# Designing a minibinder for inactive tyrosine-protein kinase 7

The target was inactive tyrosine-protein kinase 7 from Araneoidea.

Target sequence: MKYLVAIFCLILLVKADQDSLFFSPQPEDVTAMEGFPAELKCGASEKENVTIYWTLDGQRVENDTRRYMGGSNLLISRVSLLYDIGEFKCVATNVTSGRSIVSRGAQINILCE

Starting binder: NSANENASPAERERNQRHQEALKRILRKLRAYRIANAGKNAEADRVIDEALEVIVEALRLGGGPAFDRKVERTLQLLAELMALIQ

The two are predicted to dock like this:
């Protein structure tokens, strides 16, 4: 009885762990100079069957030559006062279940010359 | 932000409040411009001018030129509101 219960609890813990989705890391504010590179970091607890994209003020950030994904991170080749002011969030979706989680907000503290 | 660096503590605080207001205005105009692109050419032009003025103000950070650009931003916003009524 005791050993069967312990084995069953371990199986449940492994299965629960497989279904758990959270951010590691959560994005944090960064400081960057206008016209220079910046990176916002975000990671999902699950690597497989999870897609990640970024939003700025609720609008999806599309990949282009200036703003693009490097893994799960958002890379900005040249920080812009016009385009990069606002609240960035990371969105992770489990493609099998369709469940999504949204990260905390992060801002780029843009320094000017 | 050399003009802001030379300002008194009270002036720096006021300039910072105005900078934050300009950032909020910029975010709203940017969102509106994207959502409403091409619907009203004159409104698009006014928004693009306002965005340019705001960016110039944020680079300045303070001083008389900054104050004039804050005022110009408000004028352009009033013009925009009249166009989209």
């Amino acid at each position: 009885m005791k050993y069967l219960v312990a084995i069953f609890c371990l199986i449940l813990l492994v299965k629960a762990d497989q279904d758990s989705l959270f951010f590691s890391p959560q994005p944090e504010d960064v400081t960057a100079m206008e016209g220079f590179p910046a990176e916002l970091k975000c990671g999902a607890s699950e690597k497989e069957n999870v897609t990640i994209y970024w939003t700025l003020d609720g609008q999806r950030v599309e990949n282009d030559t200036r703003r693009y994904m490097g893994g799960s991170n958002l890379l900005i080749s040249r920080v812009s006062l016009l385009y990069d002011i606002g609240e960035f969030k990371c969105v992770a979706t489990n493609v099998t279940s369709g469940r999504s989680i949204v990260s905390r907000g992060a801002q780029i503290n843009i320094l000017c010359e | 932000n050399s003009a802001n660096e030379n300002a008194s503590p009270a002036e720096r605080e006021r300039n910072q409040r105005h900078q934050e207001a300009l950032k909020r205005i910029l975010r709203k105009l940017r969102a509106y411009r994207i959502a409403n692109a091409g619907k009203n050419a004159e409104a698009d032009r006014v928004i693009d001018e306002a965005l340019e003025v705001i960016v110039e103000a944020l680079r300045l950070g303070g001083g008389p030129a900054f104050d004039r650009k804050v005022e110009r931003t408000l004028q352009l916003l009033a013009e925009l509101m009249a166009l989209i009524q």

All structures and binding outcomes here were computed, and none was tested by experiment.

## The binder's loops

Variant 1 put arginine in place of Asn6 and glutamate in place of Lys39, binder loop residues with no lasting target contact. With these edits, binding was predicted to weaken. Neither new side chain engaged the target, so the contacts did not explain the loss.

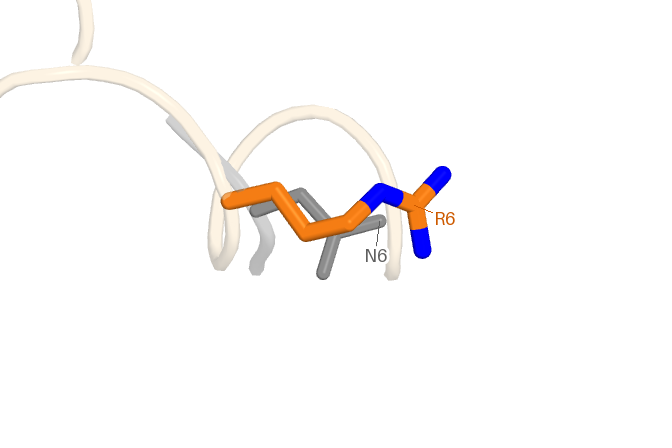
Arginine in place of binder Asn6, with the old side chain gray and the new one orange; target residues, blue in close-ups, are too distant to appear. Throughout, dashed lines are the polar contacts of just the one model drawn; the text goes by what most predictions agree on, which may be fewer bonds.

## The surface around target Asp57, Leu82 and Glu34

Variant 2 had isoleucine in place of Leu26, which rested against target Leu82 from the binder's first helix, and alanine in place of Glu71, a noncontacting residue of the third. In silico, the pair lowered affinity. Ile26 only grazed target Leu81, Leu82 and Ile85. Branching nearer the backbone may have spoiled the hydrophobic fit, although Ala71 could have contributed.

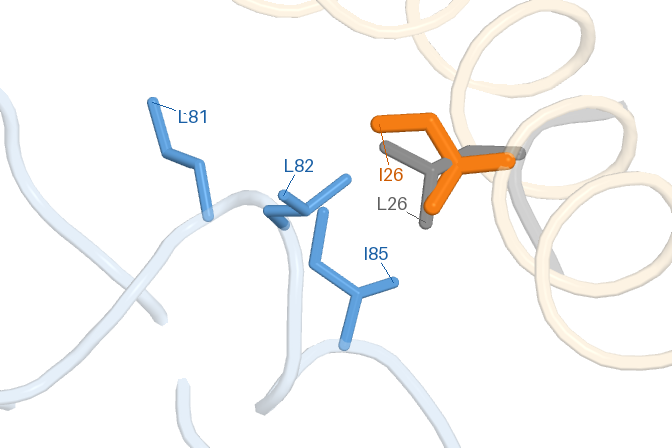
Isoleucine in place of binder Leu26, beside target Leu81, Leu82 and Ile85.

Variant 3 carried tyrosine in place of Leu26 and histidine in place of Arg30. From the first helix, Arg30 had formed a salt bridge with target Asp57, hydrogen-bonded to the backbone of target Leu82 and Ile85, and leaned on target Tyr83. This binder was predicted to underperform the running best severely. No reliable binding pose emerged. Histidine, shorter and mostly uncharged, probably could not reproduce those bonds, and tyrosine may have crowded the site.

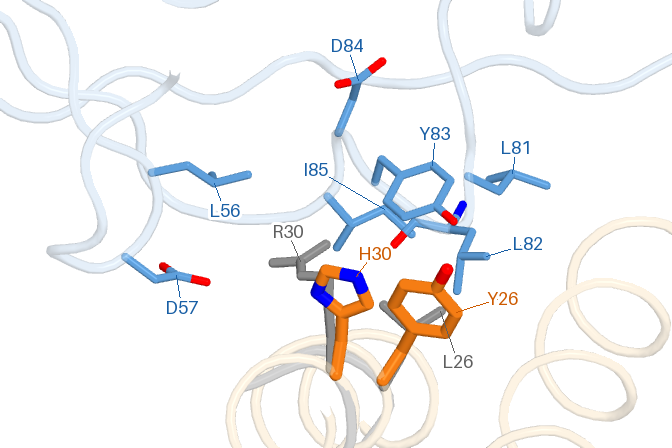
Histidine in place of binder Arg30 and tyrosine in place of Leu26, overlaid on the earlier pose near target Asp57, Leu82 and Ile85.

Variant 4 introduced isoleucine in place of Asn1, which brushed target Cys112, and aspartate in place of Arg59, the second helix's salt-bridge partner for target Glu34. The computed verdict was a large impairment. The binder could not be placed with confidence, plausibly because aspartate turned attraction to Glu34 into repulsion, though the edits were not separated.

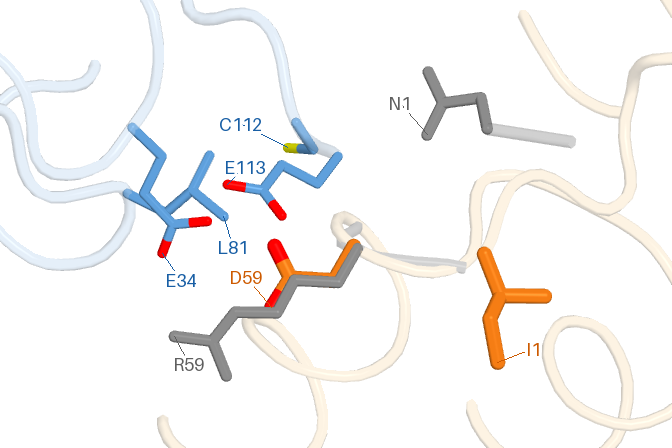
Aspartate in place of binder Arg59 and isoleucine in place of Asn1, overlaid on the earlier pose near target Glu34, Leu81 and Cys112.

Variant 5 put tryptophan in place of Asn1, beside target Cys112, and glutamate in place of Arg30, the partner of target Asp57. With these edits, binding was expected to weaken sharply. The model found no dependable pose. Glutamate would likely repel Asp57, and its carboxylate cannot donate hydrogen bonds to backbone carbonyls.

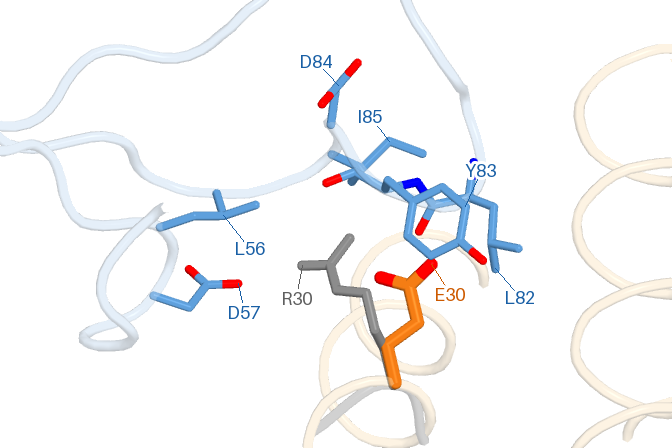
Glutamate in place of binder Arg30, overlaid on the earlier pose near target Asp57, Leu82 and Ile85.

Variant 6 had serine in place of Arg30 and valine in place of Leu51, a second-helix residue lying against target Leu82. In silico, affinity fell steeply, and the binder's position became uncertain. Both side chains were shorter, so lost reach toward target Asp57 and Leu82 may have sufficed, even without a repelling charge.

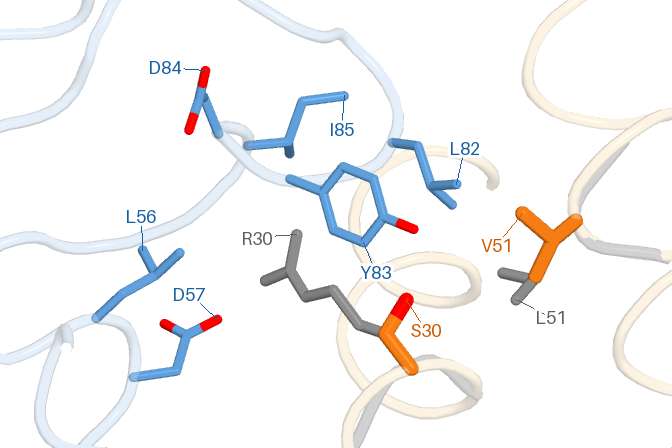
Serine in place of binder Arg30 and valine in place of Leu51, overlaid on the earlier pose near target Asp57 and Leu82.

## The interface rim and the scaffold behind it

Variant 7, still built on the starting binder, carried arginine in place of Ser2 in the opening loop and glutamate in place of Asp44 in the second helix. Neither original residue touched the target consistently. This binder was predicted to outbind the running best, and both edits were kept. The new residues formed no stable contacts to account for the gain.

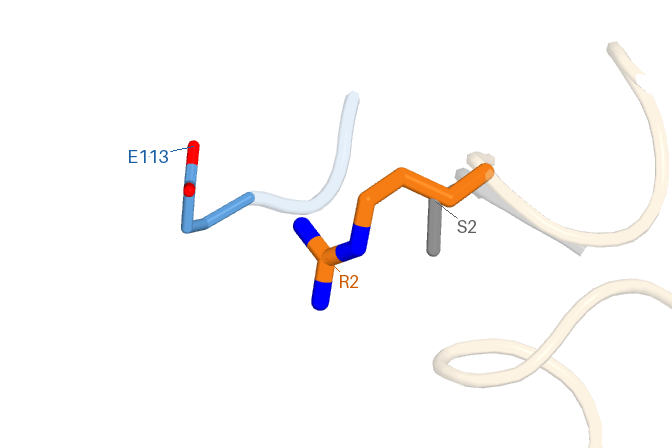
Arginine in place of binder Ser2, with target Glu113.

Variant 8 introduced glutamate in place of Asn1, which skimmed target Cys112, and phenylalanine in place of Leu80, a noncontacting third-helix residue. The computed verdict was essentially no change, and neither edit was kept. Glu1 still skimmed Cys112 and Phe80 found no partner, consistent with an undisturbed interface.

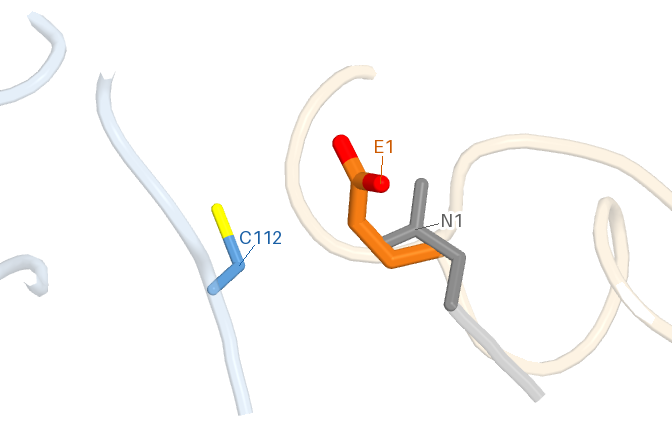
Glutamate in place of binder Asn1, beside target Cys112.

Variant 9 again put glutamate in place of Asn1, now with proline in place of Ile34, which lightly touched target Gln59 from the first helix. With these edits, binding was predicted to weaken. Glu1 retained its faint contact with target Cys112, while Pro34 lost Gln59. Because Glu1 had been tolerated in variant 8, the likelier cause was proline, which lacks a backbone amide hydrogen and tends to disrupt helices.

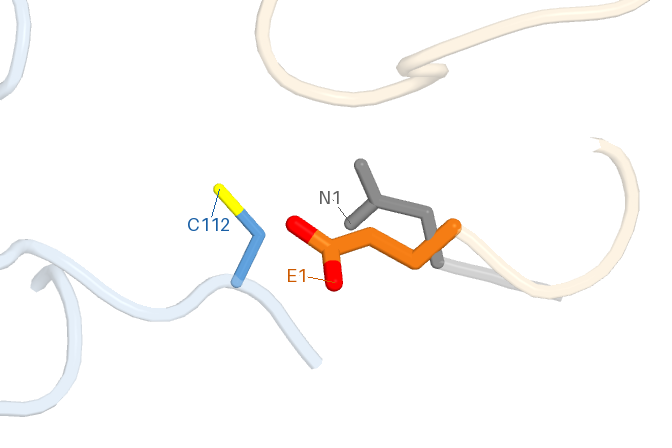
Glutamate in place of binder Asn1, shown with target Cys112.

Variant 10 had asparagine in place of His18 and histidine in place of Asn36, first-helix residues without persistent target contacts. In silico, the pair raised affinity, and this variant became the running best. Neither replacement engaged the target, leaving the gain unexplained.

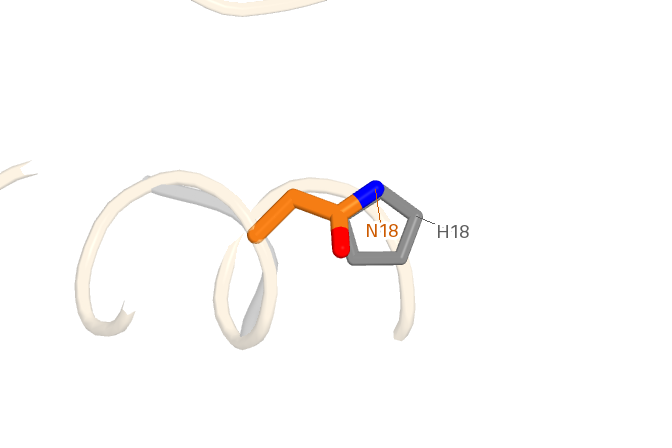
Asparagine in place of binder His18, with no target residue near enough to draw.

Variant 11 carried serine in place of Ala21, glutamine in place of Arg24 and glycine in place of Lys28 along the first helix, plus glutamate in place of Lys39 in the following loop. None had held a target contact. This binder was predicted to outbind the running best, and all four edits were carried forward. No new contacts explained the result. Glu39 had also appeared in the unfavorable variant 1, a reminder that a group's outcome cannot be assigned to each member.

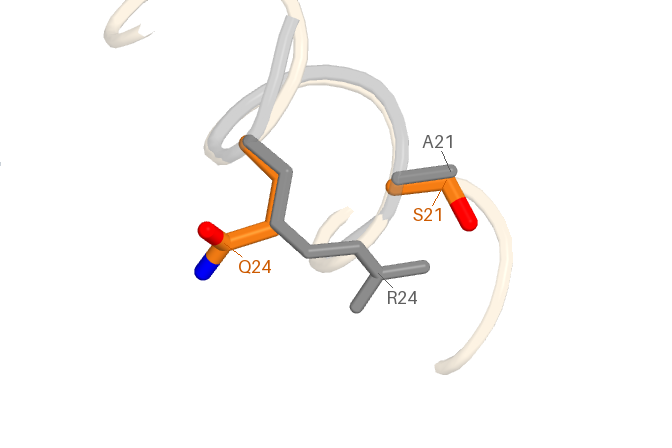
Serine in place of binder Ala21 and glutamine in place of Arg24, with no target residue near enough to draw.

Variant 12 introduced alanine in place of Glu13 in the first helix and phenylalanine in place of Leu80, neither a contact residue. The computed verdict was little or no change, so the running best stood. Both replacements stayed out of steady contact, which probably explained their small effect.

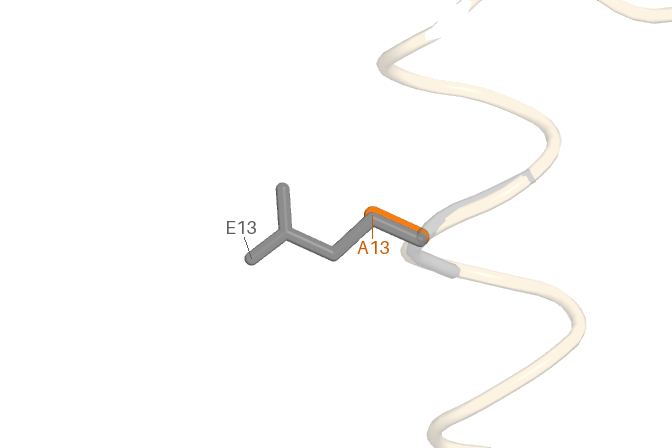
Alanine in place of binder Glu13, with no target residue near enough to draw.

## The helix faces over target Leu81, Leu82 and Ile85

Variant 13 put valine in place of both Arg30 and Ile34. In the running best, Arg30 still bonded to target Asp57 and the backbone of Leu82 and Ile85, while Ile34 grazed target Gln59. With these edits, binding was predicted to weaken greatly. No credible pose remained, probably because valine could supply neither arginine's charge nor its side-chain hydrogen bonds.

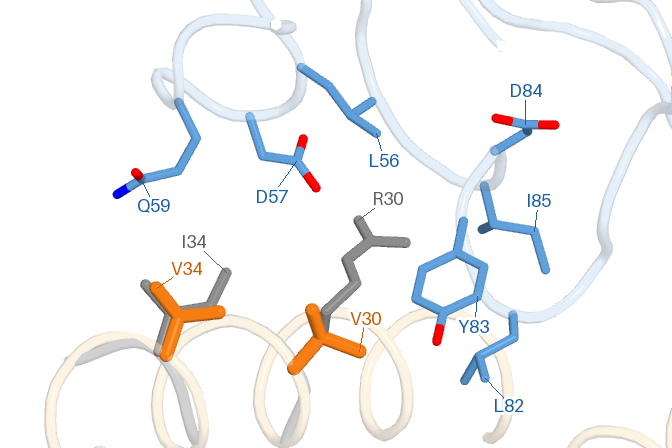
Valine in place of binder Arg30 and Ile34, overlaid on the earlier pose near target Asp57, Gln59, Leu82 and Ile85.

Variant 14 had glycine in place of Arg30 and tyrosine in place of Val55, which nestled against target Leu81 and Leu82 from the second helix. In silico, affinity dropped far below that of the running best, and the complex was poorly defined. Glycine removed the side chain that reached target Asp57, and tyrosine may have been too bulky for the space valine had filled.

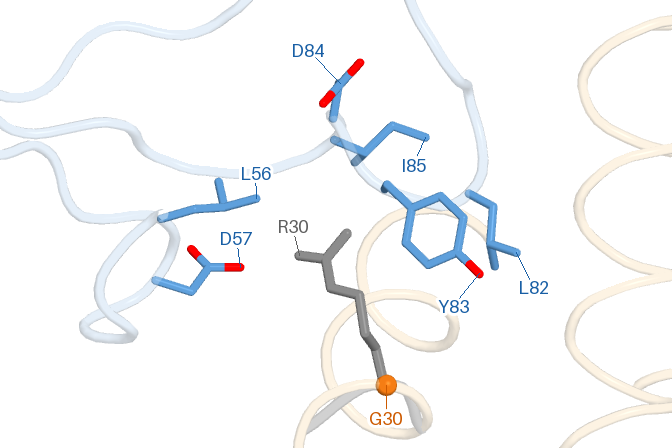
Glycine in place of binder Arg30, overlaid on the earlier pose near target Asp57, Leu82 and Ile85.

Variant 15 carried serine in place of Lys23 and glutamate in place of Arg27. Both first-helix residues had lain against target Ile85, and Arg27 had also touched target Gly86 and formed a salt bridge with target Asp57. This binder was predicted to underperform the running best by a wide margin. No trustworthy pose was found. Repulsion from Asp57 and the loss of long side chains covering Ile85 were both plausible causes.

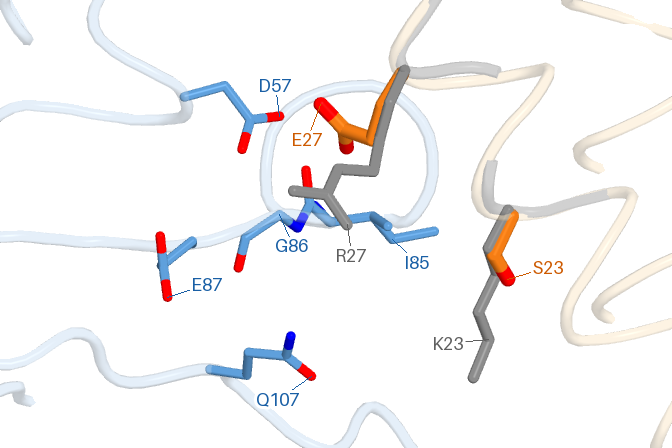
Glutamate in place of binder Arg27 and serine in place of Lys23, overlaid on the earlier pose near target Asp57, Ile85 and Gly86.

Variant 16 introduced alanine in place of Leu26, by then resting on target Ile85, and valine in place of Arg59, still paired with target Glu34. The computed verdict was severe impairment, with no reliable placement of the binder. Losing hydrophobic packing together with a salt bridge probably explained the result, although the share of each was unknown.

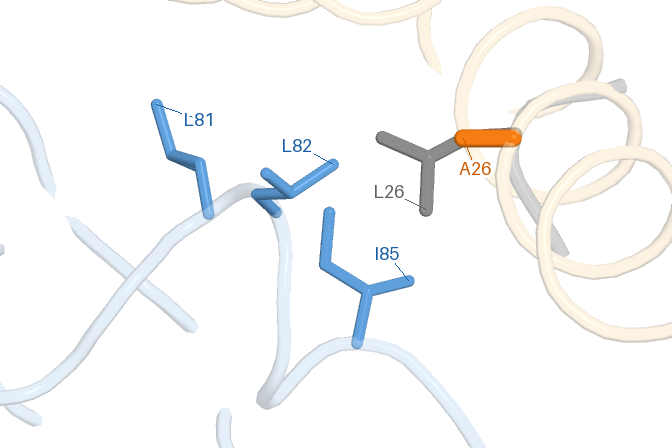
Alanine in place of binder Leu26, overlaid on the earlier pose near target Leu81, Leu82 and Ile85.

## The whole interface

The overall best was variant 11, predicted to bind far better than the starting design. It had accumulated Arg2, Asn18, Ser21, Gln24, Gly28, His36, Glu39 and Glu44.

Final binder: NRANENASPAERERNQRNQESLKQILRGLRAYRIAHAGENAEAERVIDEALEVIVEALRLGGGPAFDRKVERTLQLLAELMALIQ

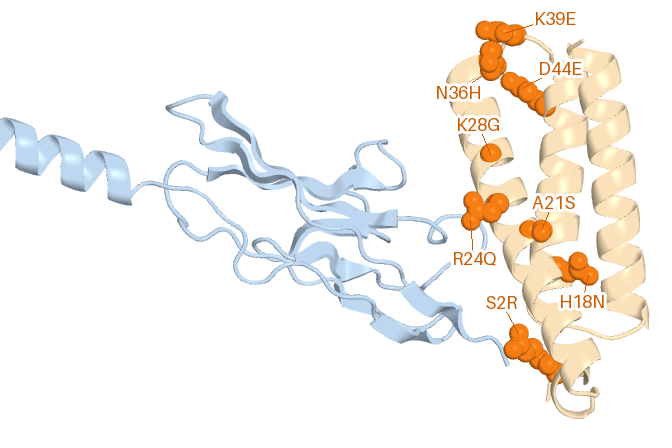
The final complex, with the target pale blue, the binder pale orange and side chains that differ from the start as orange spheres.

The predictions favored a binder that paired positive charges with the target's acidic residues while covering a hydrophobic loop. Binder Arg27 and Arg30 met target Asp57, Arg30 also hydrogen-bonded to the target backbone, and binder Arg59 met target Glu34. Aliphatic side chains suited the loop: binder Leu51 lay on target Leu82, binder Val55 on target Leu81 and Leu82, and binder Leu26 and the long Lys23 on target Ile85.

The predictions disfavored acidic or shorter replacements for those arginines, changes in the size or shape of the packing residues, and probably proline in the first helix. Every variant lacking Arg30 fared far worse, though no edit was tested alone. All predicted gains came from positions without steady target contacts, for reasons the contacts did not reveal, so the favored course was to preserve the charged and hydrophobic core while varying the scaffold around it.